User: The target is DUF2110 family protein, from Nitrososphaeria archaeon, and the binder is an 80-residue minibinder. The sequences are:
Target: MLVIWVPGEKHDKVLSRILSDDLASRASVISRDAKLLTGREGYYIRVMGTEEQETRAKELVGEDGRVVTGAELEEVVKALKEEDERSLSGMGLLFGGG
Starting binder: QNIKLNKKEKKLYLKVKRYLLRNLGKGTTIYYNVPAKDFKIYKKVFKQLKRKFKDITRFSYKKIKFKDDDSLYRFEIKRL

The predicted pose of the binder on its target:
């Protein structure tokens, strides 16, 4: 799993590069407002694919963002896990009827 | 209203439903790629999920063709 941070003004540009590339665009991609997740400005872009697809996505970011590593990555993963637990509880009620 | 799903389709529905519930917080857009051979099953599954998320999400999809004659469908799910 690759996690990228981009400033708000670079978000659409970086995302478009990834989604238009013949290799990187084959990966699963999730864009997330960082403010609502960790309180940081900007966006997180998660890329989930083969090593080759994720490496290509890294190249496409260039100078317009950065790869998230170390303690920040652990914080992002923890926040996503906690939000998943909360969302599953709430969304469970929305999906309860048939 | 509900699309009747066989055992395989229901298993996929529950898998995709869990994935959306895990990942579809406010300010999120998911780009979910599906192999072209599986498009029919996934379209059916996403049609059912679209009803459950009706006013809080936008669903769309398009076919993506690659240079090597490979293709996929990309579903875009945006949390409003």
């Amino acid at each position: 799993m690759l996690v990228i941070w981009v400033p708000g003004e670079k978000h659409d540009k970086v995302l478009s590069r990834i989604l238009s590339d013949d290799l990187a665009s084959r990966a699963s991609v999730i864009s997330r407002d960082a403010k609502l997740l960790t309180g940081r400005e900007g966006y997180y872009i998660r890329v989930m694919g083969t090593e080759e697809q994720e490496t290509r996505a890294k190249e496409l970011v260039g100078e317009d963002g950065r790869v998230v590593t170390g303690a920040e990555l652990e914080e992002v993963v923890k926040a996503l896990k906690e939000e998943d637990e909360r969302s599953l509880s709430g969304m469970g009620l929305l999906f309860g009827g048939g | 209203q509900n699309i009747k799903l066989n055992k395989k389709e229901k298993k996929l529905y529950l898998k995709v439903k869990r994935y959306l519930l895990r990942n579809l917080g406010k300010g999120t857009t998911i780009y979910y790629n599906v192999p072209a051979k599986d498009f029919k099953i996934y379209k059916k599954v996403f049609k059912q999920l679209k009803r459950k998320f009706k006013d809080i999400t936008r669903f769309s999809y398009k076919k993506i063709k690659f240079k090597d004659d490979d293709s996929l469908y990309r579903f875009e799910i945006k949390r409003l």
Structures and binding effects alike are computed by a model here, not measured. The first mutant combines N2E, in a loop near the binder's N-terminus, with F66Q, in its second strand. What does it do?

Advisor: In the template, binder N2 has no steady contact with the target, while binder F66 lays its ring against target D22 and R26. Predicted binding is sharply reduced, so the template stays as it is. The model no longer settles on a clear placement for the mutant, so no new contacts can be read. A likely factor is that glutamine replaces a broad aromatic surface with a polar chain, though N2E changes at the same time and its share is unknown.

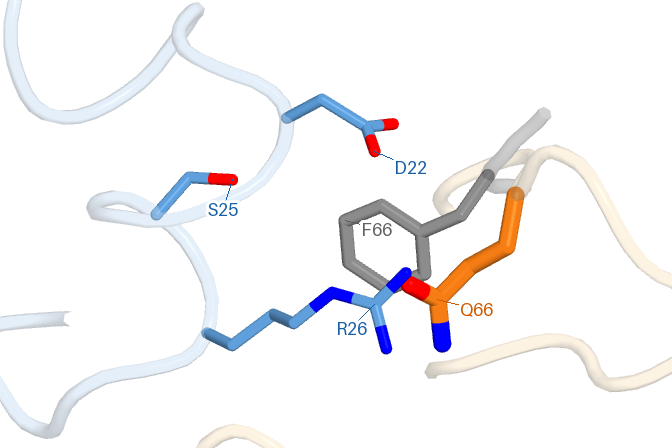
The F66Q substitution near target D22, S25 and R26, with the mutant laid onto the earlier pose; the old side chain is gray, the new one orange and the target's residues blue. Throughout, dashed lines are the polar contacts of just the one model drawn; the text follows the consensus of the predictions, so the two can differ.

User: Next are two substitutions in the binder's first helix, K17P and N23H. What do those residues touch, and what follows?

Advisor: Binder K17 packs against target F95. Binder N23 packs against target I30 and hydrogen-bonds to target R46. The double mutant is strongly disfavored by the calculation, and the template is kept. Yet P17 still meets F95, and H23 still reaches I30 and R46, adding a backbone hydrogen bond to target D84. Binder L21 also gains contact with target S87, while the backbone pairing between binder G27 and target D33 disappears. Proline generally fits poorly inside a helix, so K17P may be disturbing the helix itself; the pair doesn't let us separate that from N23H.

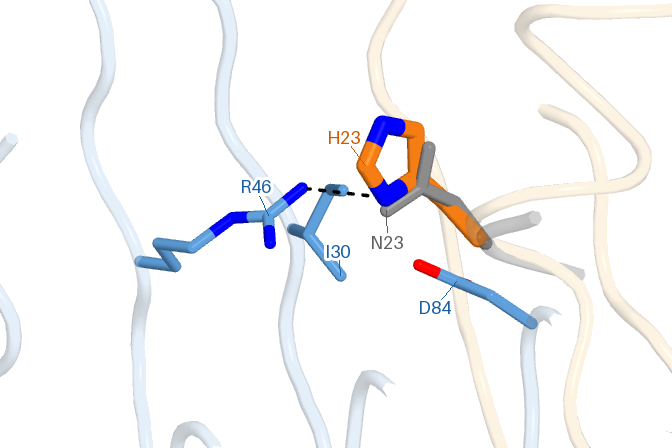
The N23H substitution beside target I30, R46 and D84.

User: Now N33Y in the first strand, together with D68Y in a loop.

Advisor: The side chain of binder N33 hydrogen-bonds to the backbone of target S25, R26 and A27, and binder D68 forms a salt bridge with target R26. Replacing both is predicted to destabilize the complex severely, so neither substitution is carried forward. The predicted placement becomes too uncertain to assign contacts to either tyrosine. One plausible reason is that a bulky ring cannot easily take the place of N33's compact amide, but D68Y also removes a negative charge facing R26.

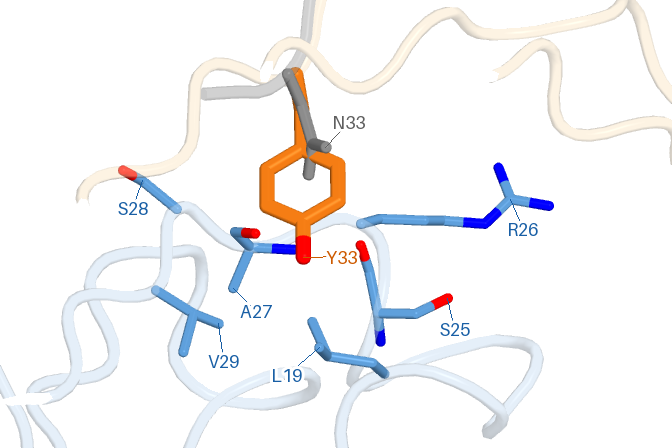
The N33Y substitution near target L19, S25, R26, A27, S28 and V29, with the mutant laid onto the earlier pose.

User: What about G27N, in the loop before the first strand, with D68W?

Advisor: Binder G27 pairs backbone to backbone with target D33, and D68 again supplies the salt bridge to target R26. The calculation gives a large predicted loss, and the template is unchanged. N27 still hydrogen-bonds to D33, but W68 packs against target D22 and the salt bridge is gone. Binder N33 also loses its hydrogen bonds to the backbone of target R26 and A27. The result fits the loss of a charge partner for R26, since tryptophan is neutral, although G27N may contribute too.

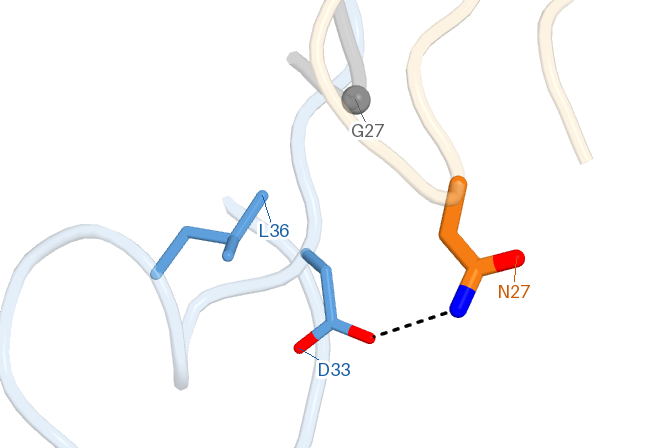
The G27N substitution near target D33 and L36.

User: The next mutant pairs L21K, in the first helix, with K26I, in the loop after it.

Advisor: Binder L21 packs on target M91 and F95. Binder K26 uses its backbone, not its side chain, to hydrogen-bond with target R32. Predicted binding is reduced, less drastically than in the mutants so far, and the template remains in place. I26 keeps the backbone hydrogen bond. K21, however, only grazes target D84, S87, M91, G92 and G96, without settling against any of them. A charged lysine is probably a poor substitute for leucine beside the nonpolar M91 and F95.

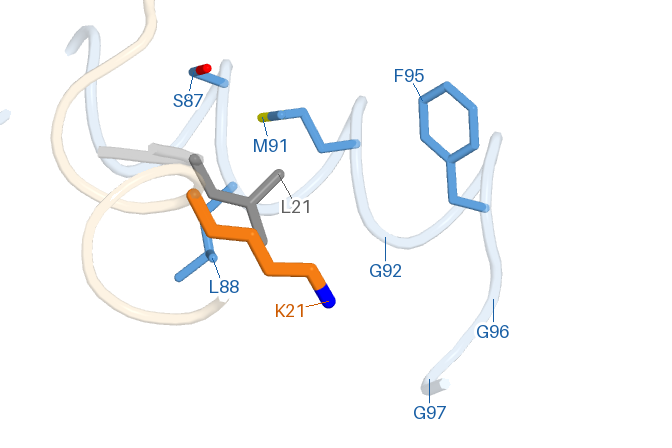
The L21K substitution near target S87, L88, M91, G92, F95, G96 and G97.

User: Then T28A, at the start of the first strand, with I56R, in a loop.

Advisor: Binder T28 packs against target R32 and hydrogen-bonds to it, while I56 has no steady target contact. This mutant is favored by the calculation, a plain improvement, so both substitutions enter the template. A28 keeps the packing on R32 but gives up the hydrogen bond, and R56 finds no steady contact of its own. The contacts therefore don't explain the gain, and it can't be assigned to either substitution.

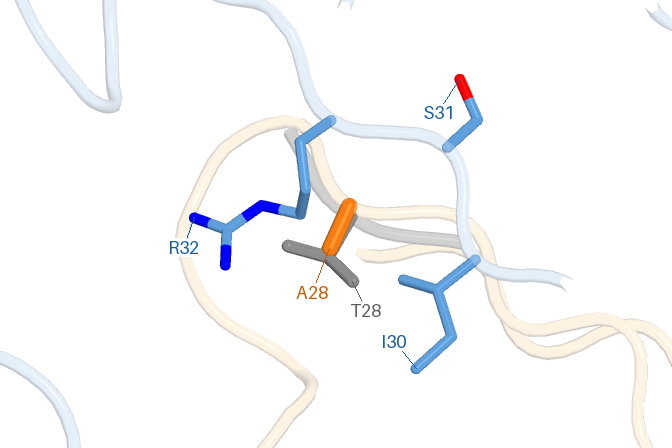
The T28A substitution beside target I30, S31 and R32.

User: On that updated template, what happens with Y31L in the first strand and K67Y in the loop after the second?

Advisor: Binder Y31 packs against target L15, L19 and V29, and its backbone pairs with that of V29. Binder K67 packs on target D22 and makes a backbone hydrogen bond to it. The double mutant brings a large predicted loss, and the template holds. The model finds no dependable placement, leaving the new contacts unknown. Leucine is nonpolar like its surroundings but lacks tyrosine's ring, so lost aromatic surface is a reasonable suspect, with K67Y as a possible contributor.

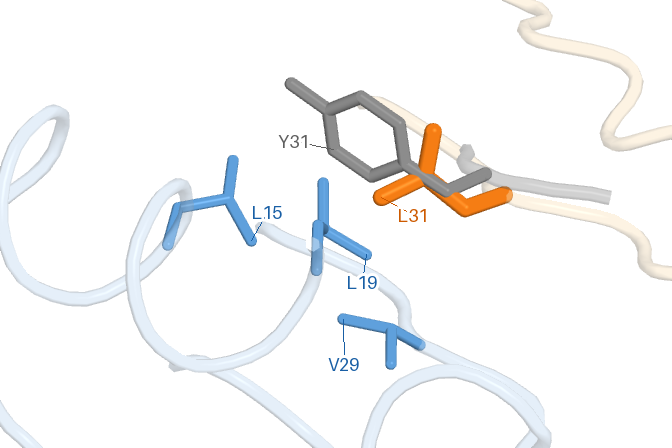
The Y31L substitution near target L15, L19 and V29.

User: And Y31K with F66L?

Advisor: The same tyrosine contacts are at stake, along with F66's packing on target D22 and R26. Predicted binding falls steeply, so the template is retained. Once more the placement is too uncertain to show what the new side chains touch. Both substitutions remove an aromatic ring, and K31 would also bring a charge toward the nonpolar L15, L19 and V29, which may be costly. The mutant can't show which change matters more.

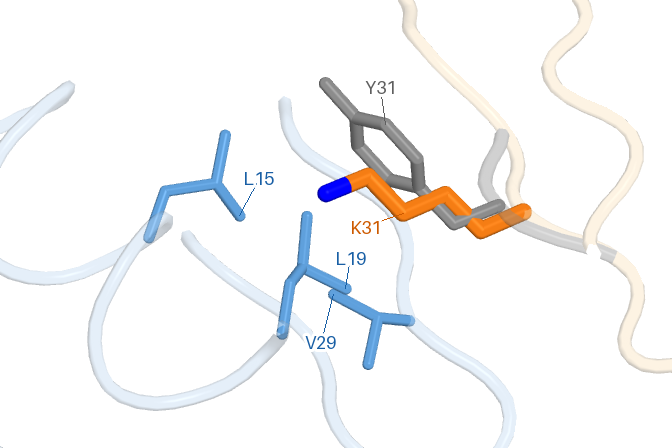
The Y31K substitution near target L15, L19 and V29, with the mutant laid onto the earlier pose.

User: How does Y31R fare alongside R18K, in the first helix?

Advisor: Binder R18 makes only slight contact with target M91, whereas Y31 has the packing and backbone pairing already described. The pair is predicted to destabilize the complex strongly, and the template does not change. No reliable new contacts emerge. R18K preserves the positive charge at a lightly used position, so the likelier problem is arginine's charge replacing an aromatic ring among nonpolar target residues, though the two aren't tested separately.

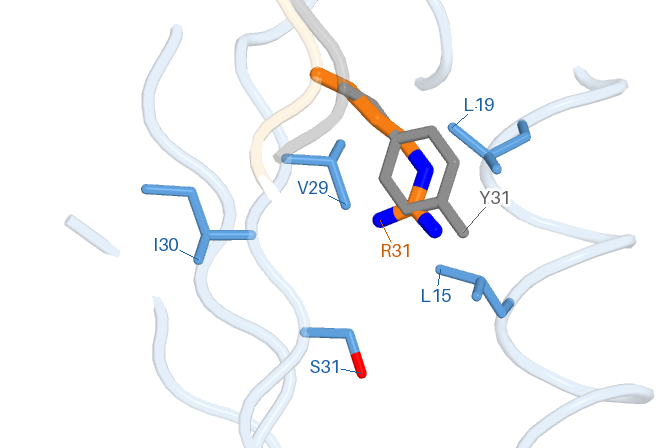
The Y31R substitution near target L15, L19, V29, I30 and S31, with the mutant laid onto the earlier pose.

User: Y31Q is uncharged. What if it is combined with K17E?

Advisor: Besides Y31's contacts, this mutant puts K17's packing on target F95 at risk. It too is strongly disfavored, and the template is kept. Here the contacts can be followed: Q31 retains L19, V29 and the backbone pairing, but loses target L15. E17 has no steady contact. Binder R18 gains packing on target L88, while the backbone bonds from K26 to R32 and from G27 to D33 are lost. Glutamine's smaller, polar side chain probably covers the nonpolar patch less well, but K17E is an equally open explanation.

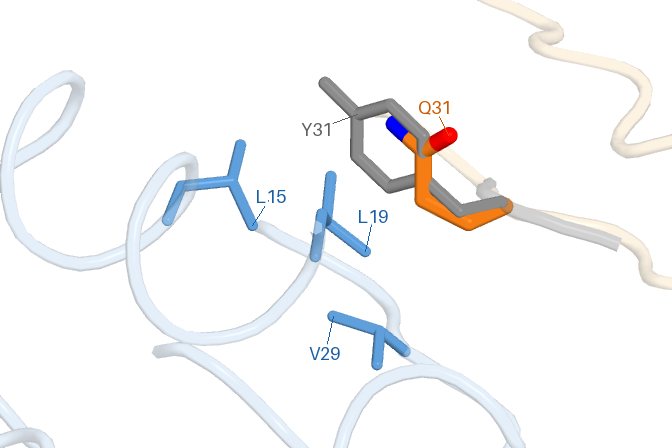
The Y31Q substitution near target L15, L19 and V29.

User: Next come K26W and N33D.

Advisor: In the current template, binder K26 packs on target L36 as well as making its backbone hydrogen bond to R32. N33's side chain still holds the backbone of target S25, R26 and A27. Predicted binding is greatly reduced, leaving the template as before. The model gives no trustworthy placement for the new residues. Aspartate is close to asparagine in size, but it swaps a neutral amide for a negative charge, which may suit this backbone-binding role poorly; K26W clouds the comparison.

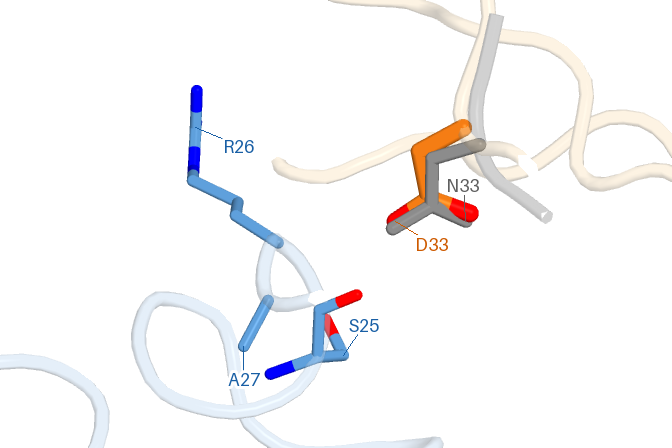
The N33D substitution near target S25, R26 and A27, with the mutant laid onto the earlier pose.

User: What do L21T and G25D do, in the first helix and the loop that follows?

Advisor: Binder L21 packs on target M91 and makes a backbone hydrogen bond to target S87. Binder G25 lies near target R32 and E83 with little contact. The result is a large predicted loss, and the template stays put. D25 does gain a salt bridge with R32, but T21 has no steady contact and the whole binder shifts. K17's packing on F95 and the salt bridge between binder R22 and target D84 both vanish. Threonine is smaller and more polar than leucine, so it may anchor the helix less well, although G25D could also drive the shift.

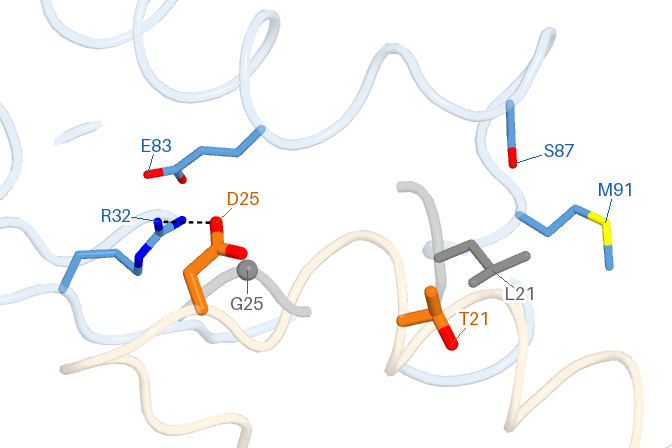
The G25D and L21T substitutions near target R32, E83, S87 and M91.

User: What about A28T, restoring the original residue, with I41M in the second helix?

Advisor: Binder A28 packs on target R32, and I41 has no steady target contact. The mutant is disfavored by the calculation, so A28 and I41 both stay. T28 regains its hydrogen bond to R32, while M41 still touches nothing steadily. Meanwhile, the backbone hydrogen bond from binder K26 to R32 disappears. The extra side-chain bond may thus come at the expense of a neighboring one, though I41M prevents a clean attribution.

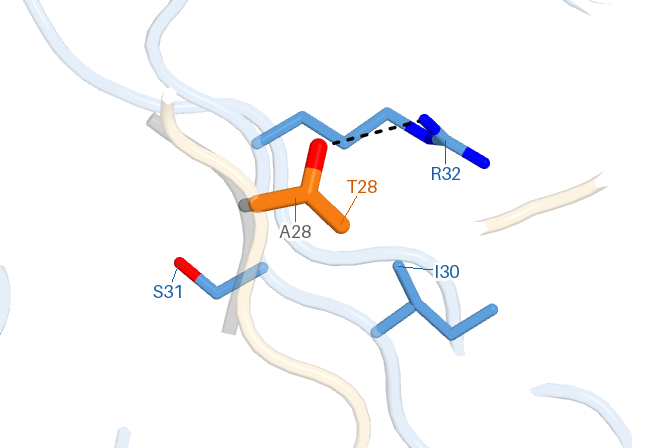
The A28T substitution beside target I30, S31 and R32.

User: Now K26P in the loop, with F53A in the second helix.

Advisor: Binder K26 has its backbone hydrogen bond to target R32 and its packing on L36; F53 has no steady contact. Predicted binding is improved, again plainly, and both substitutions join the template. P26 keeps the backbone bond but gives up L36. A53 now packs on target F95, as do binder L20 and L49. The smaller alanine may let the binder's nonpolar residues gather more closely around F95, but the gain belongs to the pair.

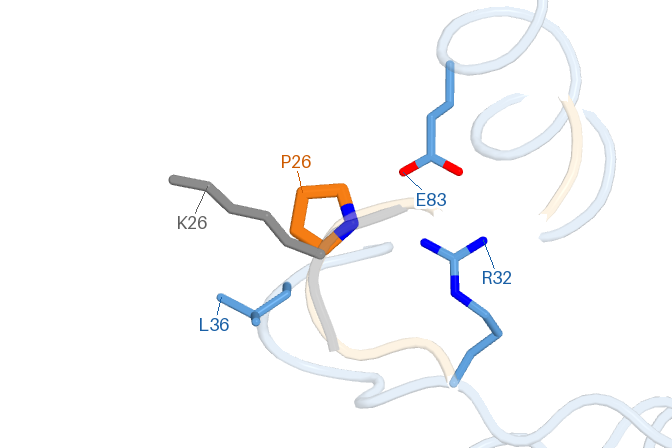
The K26P substitution near target R32, L36 and E83.

User: With those included, how do L21Y and Y31I behave?

Advisor: L21 now packs on target L94 and F95 and hydrogen-bonds through its backbone to S87, while Y31 covers L15, L19 and V29. The calculation shows a predicted loss, and the template is left alone. Y21 packs on M91 and F95 but loses the S87 bond. I31 keeps L19, V29 and the backbone pairing, but not L15. Binder Y19's bond to target S28 and binder R74's bond to the S25 backbone also go. Isoleucine's smaller, nonaromatic side chain may leave part of the patch uncovered, with L21Y possibly adding to the loss.

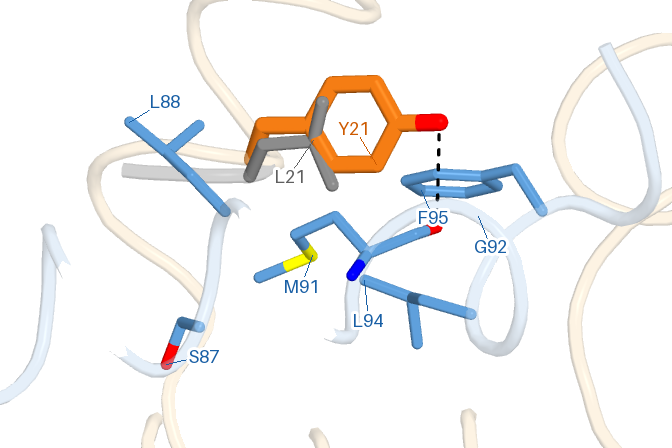
The L21Y substitution near target S87, L88, M91, G92, L94 and F95.

User: And T29Q, in the first strand, with R56E?

Advisor: Binder T29 pairs backbone to backbone with target S31. R56, idle when first introduced, now hydrogen-bonds to the backbone of target L93 and L94 and packs on L94. The double mutant is predicted to destabilize the complex, so the template keeps T29 and R56. Q29 preserves its backbone pairing, but E56 has no steady contact. G27's pairing with D33, D70's salt bridge with R26 and R74's bond to the S25 backbone are lost as well. Giving up R56's contacts is a plausible cause, though T29Q is not cleared.

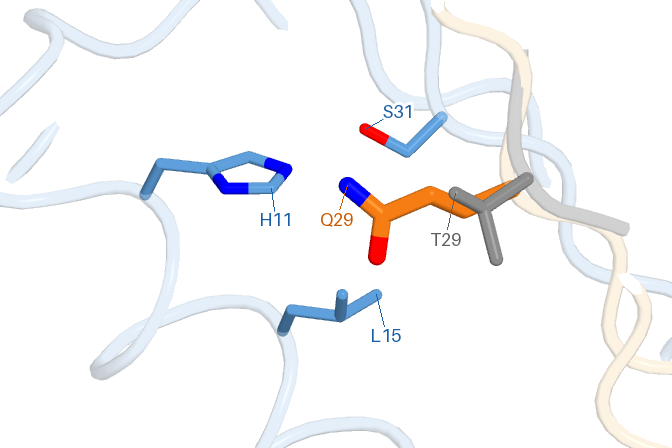
The T29Q substitution near target H11, L15 and S31.

User: What if N23F is joined with Y31M?

Advisor: Binder N23 packs on target I30 and hydrogen-bonds to R46; Y31 keeps its familiar contacts. Predicted binding is reduced, and the template is unchanged. F23 packs on I30, R46 and M48, but the hydrogen bond is gone. M31 retains L19, V29 and the backbone pairing while losing L15, and binder R22 no longer packs on D84. Phenylalanine's nonpolar ring can't replace asparagine's polar bond to R46, a likely cost alongside the lost tyrosine.

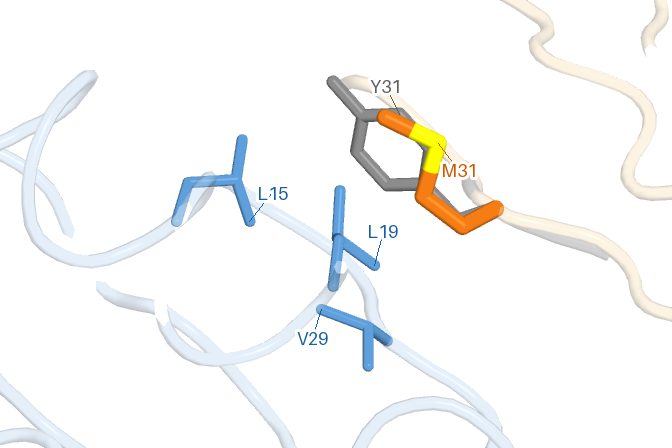
The Y31M substitution near target L15, L19 and V29.

User: And R18Y with K67A?

Advisor: Binder R18 barely meets target L88, while K67 packs on D22 and hydrogen-bonds to it through its backbone. The pair is disfavored, and the template stands. Y18 gains packing on L88 and M91, and binder T57 gains packing on L94 and a hydrogen bond to its backbone. A67, however, only skims S20 and D22. F66 moves from D22 to S25, N33 loses its bond to the A27 backbone, and D68 loses its salt bridge with R26. The new nonpolar contacts apparently don't offset these polar losses, but neither substitution can be singled out.

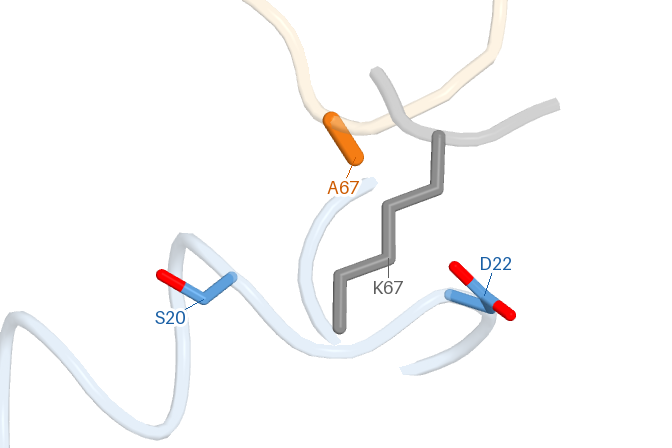
The K67A substitution near target S20 and D22, with the old binder laid onto the new pose.

User: Which design do the predictions favor overall?

Advisor: It is the template carrying T28A, I56R, K26P and F53A, with a plain predicted improvement over the starting binder.
Final binder: QNIKLNKKEKKLYLKVKRYLLRNLGPGATIYYNVPAKDFKIYKKVFKQLKRKAKDRTRFSYKKIKFKDDDSLYRFEIKRL

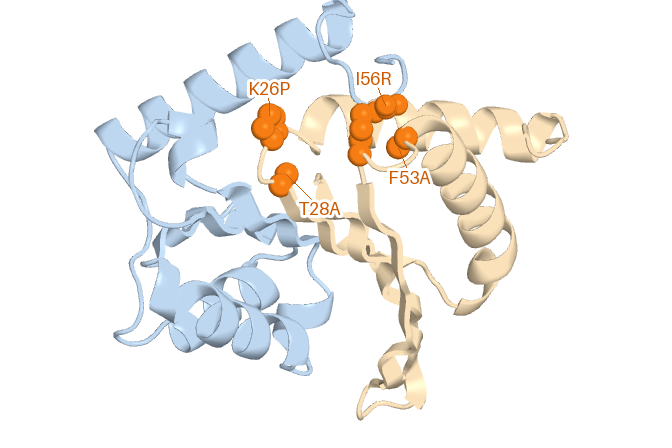
The whole final complex, with the target pale blue, the binder pale orange and the side chains that differ from the start shown as orange spheres.

User: What, then, does this target want from a binder?

Advisor: The predictions favor an aromatic residue at binder position 31, against target L15, L19 and V29. Leucine, isoleucine, methionine, glutamine, lysine and arginine all appear in disfavored mutants there, always with a second substitution. Nearby, N33 suits the exposed backbone of target S25, R26 and A27; tyrosine and aspartate both accompany large losses.

Around target R26, the favored design keeps an aromatic F66 and the acids D68 and D70. Neutral aromatic replacements at 68 and nonaromatic ones at 66 all fall in strongly disfavored pairs. K67 is also best left alone, given the losses with tyrosine and alanine.

The target's M91, L94 and F95 call for a nonpolar side chain at position 21, where leucine outlasts lysine, threonine and tyrosine. L20, L49 and A53 add cover around F95, K17 packs there too, and R56 reaches the backbone of L93 and L94. Proline or glutamate at 17 and glutamate at 56 are best avoided, with the caution that each was tested in a pair. N23 keeps a polar link to target R46.

Along target R32, a small alanine at 28 and proline at 26 belong to the favored design, while G27 pairs with D33. More contacts alone are no guarantee: A28T and G25D each gain a bond to R32 within mutants that are predicted to bind less well. The safest course is to preserve the tyrosine, the N33 bonds and the acids facing R26, and to test substitutions singly where these pairs leave the cause open.